The target is the Burkholderia type III secretion protein HrpB1/HrpK: MMELLTELPADAPAMAQAIIEHIEANELDEAEALLARMHDVYPETREVHVFAVTIALVRGRPHEAWQIVNGLPDDRAPELKAICLKVLDDPSWHGYATAHEDSTDPYVRLAMRRLLERD

The starting antibody Fv, with its heavy chain (HC) and light chain (LC) each numbered sequentially: VH: EVQLVESGGGLVQPGGSLRLSCAASGFTLSLSIVHWVRQAPGKGLEWVAYIRVKEGSTDYADSVKGRFTISADTSKNTAYLQMNSLRAEDTAVYYCARSFQYRWLFPFNGNIYWGQGTLVTVSS VL: DIQMTQSPSSLSASVGDRVTITCRASQDIGYLLAWYQQKPGKAPKLLIYSTDRLASGVPSRFSGSGSGTDFTLTISSLQPEDFATYYCQQEDFTPWTFGQGTKVEIK

The predicted pose of the binder on its target:
Amino acid sequence: MMELLTELPADAPAMAQAIIEHIEANELDEAEALLARMHDVYPETREVHVFAVTIALVRGRPHEAWQIVNGLPDDRAPELKAICLKVLDDPSWHGYATAHEDSTDPYVRLAMRRLLERD
Amino acid sequence: EVQLVESGGGLVQPGGSLRLSCAASGFTLSLSIVHWVRQAPGKGLEWVAYIRVKEGSTDYADSVKGRFTISADTSKNTAYLQMNSLRAEDTAVYYCARSFQYRWLFPFNGNIYWGQGTLVTVSS
Amino acid sequence: DIQMTQSPSSLSASVGDRVTITCRASQDIGYLLAWYQQKPGKAPKLLIYSTDRLASGVPSRFSGSGSGTDFTLTISSLQPEDFATYYCQQEDFTPWTFGQGTKVEIK
Repeated sequence: MMELLTELPADAPAMAQAIIEHIEANELDEAEALLARMHDVYPETREVHVFAVTIALVRGRPHEAWQIVNGLPDDRAPELKAICLKVLDDPSWHGYATAHEDSTDPYVRLAMRRLLERD
Repeated sequence: EVQLVESGGGLVQPGGSLRLSCAASGFTLSLSIVHWVRQAPGKGLEWVAYIRVKEGSTDYADSVKGRFTISADTSKNTAYLQMNSLRAEDTAVYYCARSFQYRWLFPFNGNIYWGQGTLVTVSS
Repeated sequence: DIQMTQSPSSLSASVGDRVTITCRASQDIGYLLAWYQQKPGKAPKLLIYSTDRLASGVPSRFSGSGSGTDFTLTISSLQPEDFATYYCQQEDFTPWTFGQGTKVEIK
């Protein structure tokens, strides 16, 4: 997930930013439409799941969010899996988060520590 | 256009009360963490309070706990800071600022918005 | 709470100089570190977010680097309009915490 985000083609960062702005404005149909276009123009971005998961969570559809990521290999998007499980009240989220809170991947480490709220 | 506008500052006596407002446009507060940050004359930036608007969870700096209350009204897209039992050391410019609730999932998103501030002076 | 320590607290430099300001966090904050510029009487202006990403409209002479606990703001060739106070801010955890500021004065 993070390597793909940091390596998006030039036009893809602008599309990614616009998707987030639609989400922030609660324009979720527009966010989904632009996400689909980004995947069509830049097929490699189909490996990026954070937008689809976030849209599903904002819609109040955490089971749909989980379906997006639950079939991925164990080392793919562990932060997205953990947040989906937490929203679903699946107690495995906590063990999952503590297992990755010291990850060498800074994006995974941040996400897990944020889920744990380690103040 | 994204905008945060603070209002409600002014001159107040020690022990008095004020309510600050932070009106948002161009985004929905329901997906926001709203922060109040203050700056006393000639001093640095000091975090005061936040609210995670969707969950309603709040936290406060020790210097204001029990005296200040942060709240939000999503129907008006506005956050508030109720300041009671004001002291001279609360004199500052008060800024509201906003971060996206899921900011930590989106490292390329720098949409952290600040208002222009409202001055609160606590003096007899 | 996470403490942010900036260095130096002030500096004087000439137009064209390379200026470096450092920020240390009391614990690992990952990459969510922001830099702000503030001029007297104005709100803080975001310069850098996520350690090294320029905010919209910020000149390319500003750059950020670092990770974990140690972070740096660099101005590659100081301009007269860069006279200001600079703050680092951790954005990883709530509550937000800020460095004490670095005042940059033109010699």

All structures and effects described here come from a computational model, so they are plausible predictions that no experiment has checked.

What happens when HC L31F puts an aromatic ring in CDR-H1?

Prediction: The mutant is expected to bind worse than the starting design. The leucine rests against target E24 and V58, whereas the phenylalanine keeps V58 and trades E24 for the loop residue N26. The larger, flatter side chain may fit less well beside E24. The starting design remains the incumbent, the best design so far.

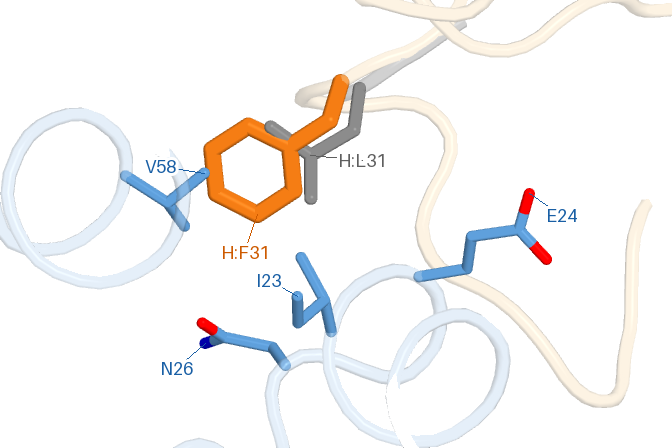
HC L31F, with the old side chain in gray, the new one in orange and target I23, E24, N26 and V58 in blue. In every panel, a dashed line is a polar contact in that particular model; some don't hold up in repeat predictions, and the text doesn't count them.

How does HC R98N, which swaps a long, charged side chain for a short, neutral one at the base of CDR-H3, affect binding?

Prediction: Binding is predicted to be far weaker. The arginine lies along target E24 and forms a salt bridge with it. Asparagine makes no lasting contact with the target, and the antibody docks in a different way. This suggests that the arginine's reach and charge help position the whole binder, and the incumbent keeps it.

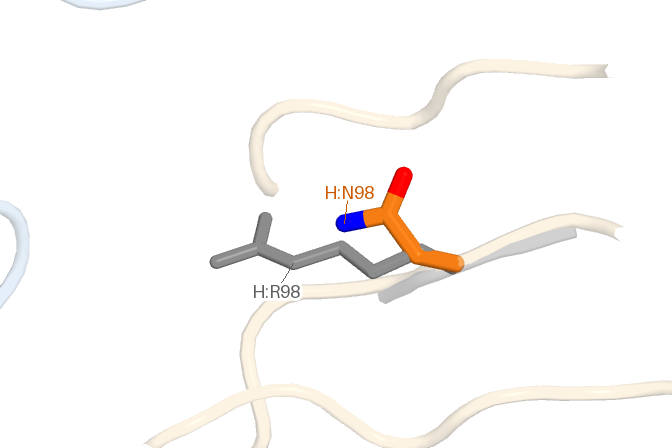
HC R98N, with the old binder superimposed on the new pose and no target residue near enough to show.

What about three changes to CDR-H3 at once, HC R98H + HC L105W + HC N109W?

Prediction: The combination is expected to hurt badly. In the incumbent, HC R98 pairs with target E24, HC L105 touches target V50, and HC N109 sits against target I20 while hydrogen bonding to Q17 and E24. The mutant cannot be placed reliably on the target, so its contacts are unknown. Losing the arginine and accommodating two bulky tryptophans could both contribute, and none of the mutations is kept.

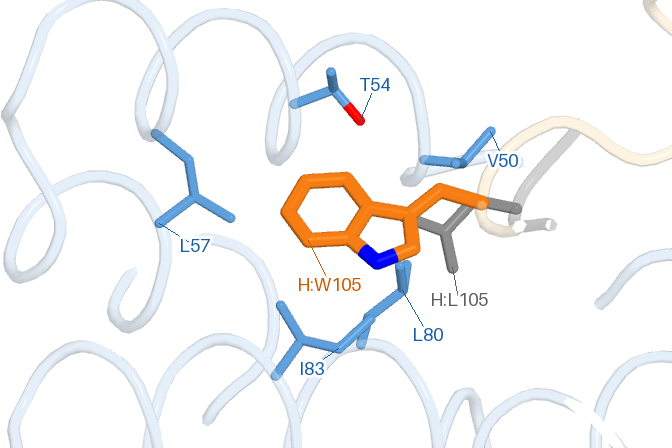
HC L105W with target V50, T54, L57, L80 and I83.

What does LC G30I do by adding a side chain to CDR-L1?

Prediction: This mutant is predicted to bind better. Glycine has no persistent contact here, but isoleucine reaches target P106, R109 and L110 on a helix. Proline, leucine and the hydrocarbon stem of arginine together offer a nonpolar surface, and covering it is the likely source of the gain. The mutant becomes the incumbent.

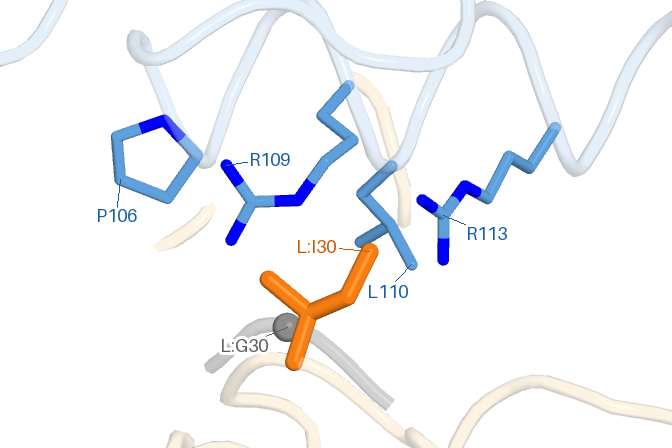
LC G30I with target P106, R109, L110 and R113.

How does the antibody fare with HC R52I + HC L105I + LC I30V, spread over CDR-H2, CDR-H3 and CDR-L1?

Prediction: It is predicted to bind much more weakly. HC R52 lies against target R118, close to a like charge, and the isoleucine replacing it has no stable partner. HC L105 only grazes its surroundings, while HC I105 settles against target I83. LC V30 keeps target L110 but lets go of P106 and R109.

The binder also shifts. Although HC F108 picks up target T54, HC T28 loses its backbone hydrogen bond to target E24, and HC F100 leaves target I20 and I23. That wider disruption may explain the result, but it cannot be pinned on one mutation. The incumbent stands.

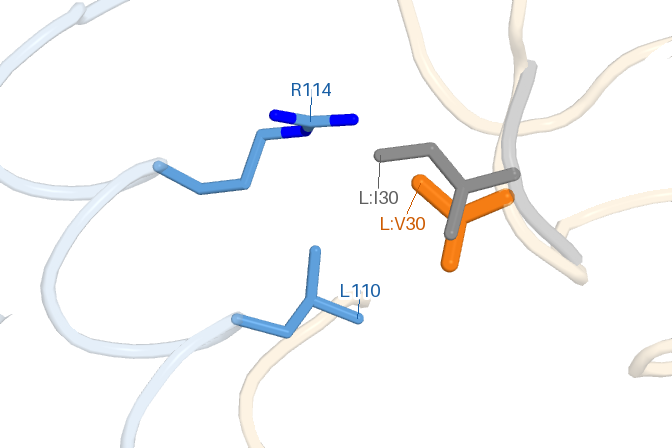
LC I30V with target L110 and R114, the old binder overlaid on the new pose.

What follows from HC W104P, a proline in the middle of CDR-H3?

Prediction: The mutation is predicted to be very harmful. Tryptophan spans target I83, A111, R114 and L115, while proline meets L110 and R114. HC L105 takes up target I83, but HC R52, R98 and F100 lose their packing against target R118, E24 and I20, respectively. Proline restricts the backbone as well as shrinking the side chain, so it may distort the loop. It is discarded.

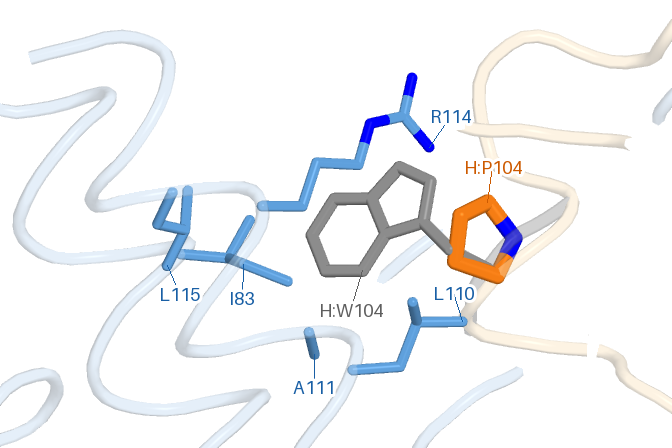
HC W104P with target I83, L110, A111, R114 and L115.

And HC W104I, with a branched aliphatic side chain at the same position?

Prediction: This change is predicted to be harmless, with no clear gain. Isoleucine retains target A111 and R114 and exchanges I83 and L115 for L110. Nearby, HC L105 gains target L80 and I83, and HC Y102 gains target L57. These nonpolar contacts may make up for the missing indole ring. The incumbent keeps its tryptophan.

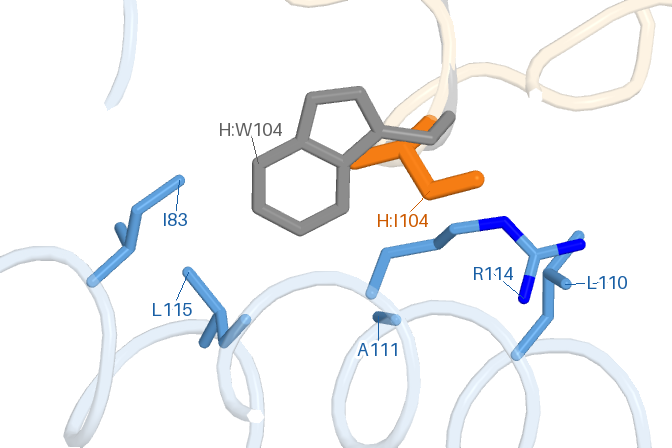
HC W104I beside target I83, L110, A111, R114 and L115.

What if the side chain is one carbon smaller still, as in HC W104V?

Prediction: Binding is expected to stay about level with the incumbent. Valine touches target L110 and A111, giving up the tryptophan's contacts with I83, R114 and L115. Its neighbors again appear to compensate, with HC Y102 reaching target V58 and HC L105 reaching target L80. A modest hydrophobic residue seems sufficient here, but the mutation is not carried forward.

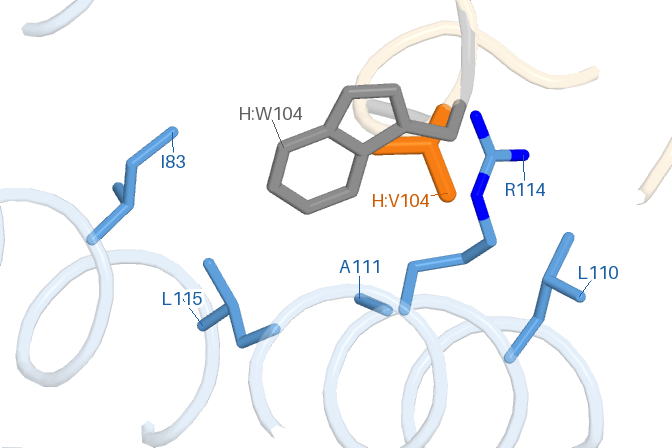
HC W104V among target I83, L110, A111, R114 and L115.

What does LC I30V do on its own?

Prediction: The effect on predicted binding is about neutral. Valine covers target P106, R109 and L110 just as isoleucine does, so the extra carbon seems dispensable. This also suggests that the earlier triple mutant suffers from its HC mutations, or from the combination, more than from this valine alone. Isoleucine stays in the incumbent.

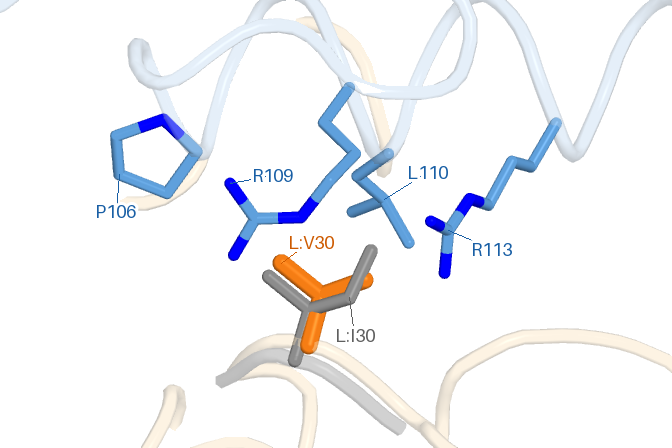
LC I30V with target P106, R109, L110 and R113.

How does HC K54M, which removes a positive charge from CDR-H2, play out?

Prediction: It is expected neither to help nor to hurt. The lysine only brushes target L57, and methionine finds no consistent contact, as befits a position at the edge of the interface. A salt bridge between LC D92 and target R114 also disappears, with no evident net cost. The incumbent is unchanged.

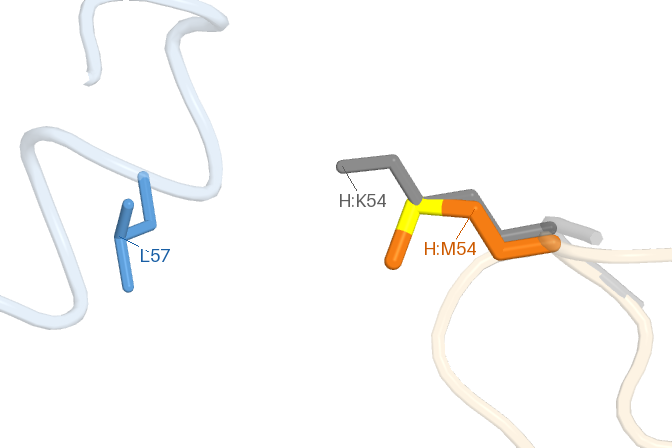
HC K54M near target L57.

What comes of HC W104F, which replaces the double ring in CDR-H3 with a single one?

Prediction: The mutant is predicted to bind more tightly. Phenylalanine sits against target L110, A111 and R114, where tryptophan meets I83, A111, R114 and L115. HC L105 gains target L80, and LC T94 gains a backbone hydrogen bond to target E117. HC R52 moves clear of the like-charged target R118, while LC D92 loses its salt bridge to target R114.

Isoleucine touches the same residues as phenylalanine without a gain, so those contacts alone do not explain the result. The flat ring may fit more closely, or the adjustments elsewhere may matter. HC W104F joins LC G30I in the incumbent.

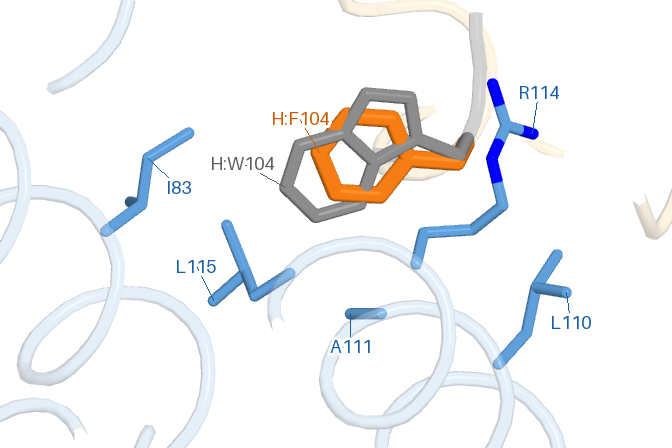
HC W104F with target I83, L110, A111, R114 and L115.

What happens when HC P107I takes the proline out of CDR-H3?

Prediction: Far worse binding is expected. The proline contacts target M2 and Y107. Isoleucine turns instead to target I20, V50 and F51, a patch already served by HC F106 and F108, and HC F106 picks up target M2. The new contacts look chemically reasonable, so the cost may lie in losing a loop shape that proline supports, or its fit against target Y107. The proline stays.

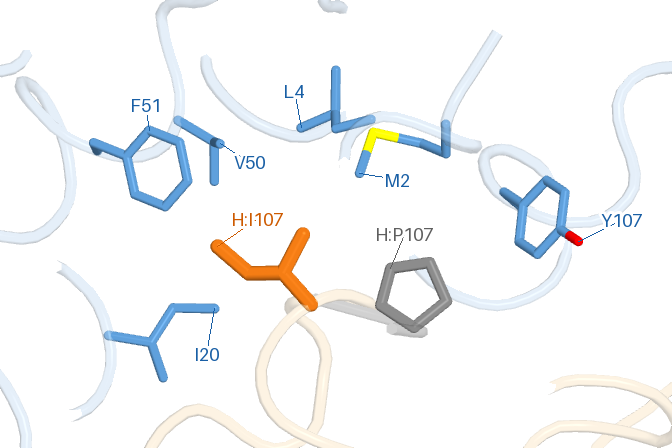
HC P107I with target M2, L4, I20, V50, F51 and Y107.

How does the loop respond to HC F104G, which removes that side chain altogether?

Prediction: The mutation is expected to hurt. Phenylalanine's packing against target L110, A111 and R114 gives way to glancing contact with Y107, L110 and R114, and HC R52 is again close to the positive charge of target R118. Glycine probably leaves the nonpolar patch poorly covered and may loosen the loop. The incumbent retains phenylalanine.

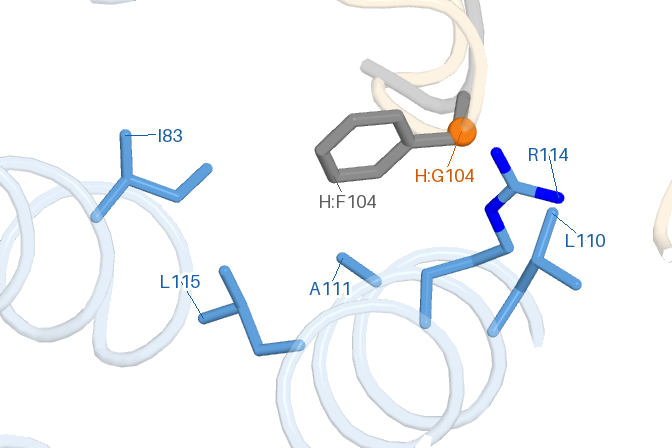
HC F104G with target I83, L110, A111, R114 and L115.

What is the effect of HC F27L + HC F106Y + HC F108K, replacing one phenylalanine in CDR-H1 and two in CDR-H3?

Prediction: Together they are predicted to be harmful. HC position 27 only skims target E24 and A25 with either residue. HC Y106 preserves the contacts with target I20, V50, F51 and T54, adding hydrogen bonds to T54 and the backbone of V50. HC K108 abandons target M2, L5, A16, I20 and F51 to lie against Y107.

Elsewhere, HC F100 gains target T54, HC P107 loses target M2, and HC N111 loses its hydrogen bond to target E24. Placing a charged lysine at a hydrophobic patch is the most plausible cause, although it is not tested alone. All three mutations are dropped.

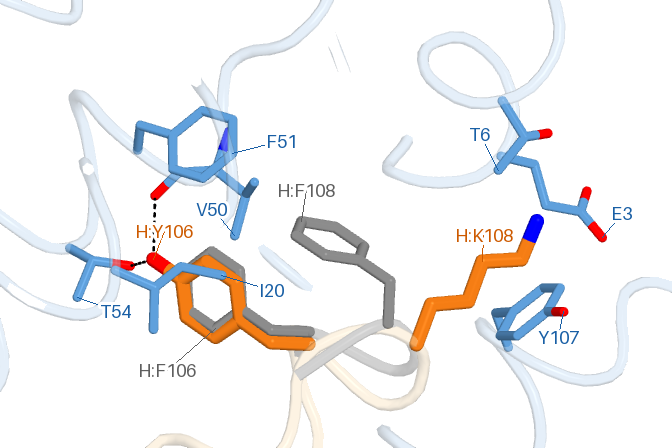
HC F106Y + HC F108K with target E3, T6, I20, V50, F51, T54 and Y107.

What about HC F108I + LC L32A + LC T94S, which trims side chains in CDR-H3, CDR-L1 and CDR-L3?

Prediction: This mutant is predicted to bind better. HC I108 keeps target L5 and I20, gives up M2, A16 and F51, and adds contact with T6 and a backbone hydrogen bond to Q17. LC A32 largely withdraws from target L110, which the leucine rests on. LC S94 maintains the threonine's hydrogen bonding to target E117.

Around them, LC D28 gains a salt bridge to target R113 as LC I30 loses touch with that residue, and LC D92 replaces LC E91 in a backbone hydrogen bond to target R114. HC N111 settles against target E24, while HC P107 leaves target M2. The benefit cannot be assigned to any one mutation, and all three enter the incumbent.

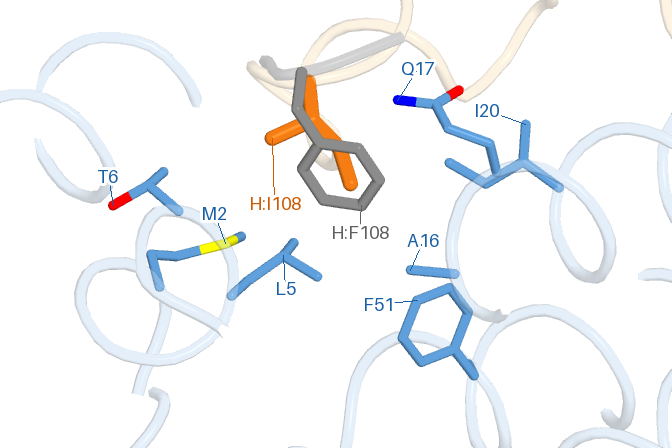
HC F108I with target M2, L5, T6, A16, Q17, I20 and F51.

The best design overall carries HC W104F + HC F108I + LC G30I + LC L32A + LC T94S. It is predicted to bind far better than the starting antibody, and its interface is modelled with confidence.

Its sequence is: VH: EVQLVESGGGLVQPGGSLRLSCAASGFTLSLSIVHWVRQAPGKGLEWVAYIRVKEGSTDYADSVKGRFTISADTSKNTAYLQMNSLRAEDTAVYYCARSFQYRFLFPINGNIYWGQGTLVTVSS VL: DIQMTQSPSSLSASVGDRVTITCRASQDIIYALAWYQQKPGKAPKLLIYSTDRLASGVPSRFSGSGSGTDFTLTISSLQPEDFATYYCQQEDFSPWTFGQGTKVEIK

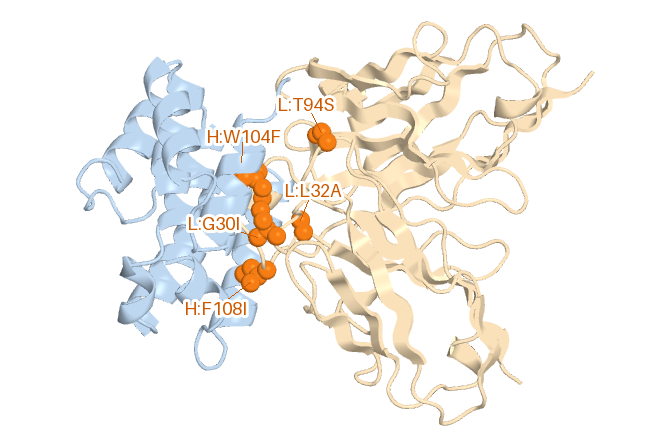
The final complex, with the target in pale blue, the antibody in pale orange and the side chains that differ from the start as orange spheres.

Against this target, the predictions favor a hydrophobic CDR-H3 laid across the helices and held by polar contacts at its edges. HC F100, Y102, L105 and F106 cover a surface that includes target I20, I23, V50, F51, T54 and I83. HC position 104 does best with phenylalanine near target A111, R114 and L115, though tryptophan, isoleucine and valine are workable. HC position 108 appears to suit a nonpolar residue facing target L5 and I20. At LC position 30, isoleucine or valine covers target P106, R109 and L110, alongside LC Y31.

The main polar anchor is target E24, which calls for arginine at HC position 98 and also hydrogen bonds with HC N109, HC N111 and the backbone of HC T28. On the light chain, the acidic LC D28 pairs with target R109 and R113, and a small hydroxyl-bearing residue at LC position 94 meets target E117.

The predictions argue against giving up HC R98 or HC P107, placing proline or glycine at HC position 104, and enlarging HC L31 to phenylalanine. Lysine at HC position 108 is probably also best avoided, although that evidence comes only from a combined mutant.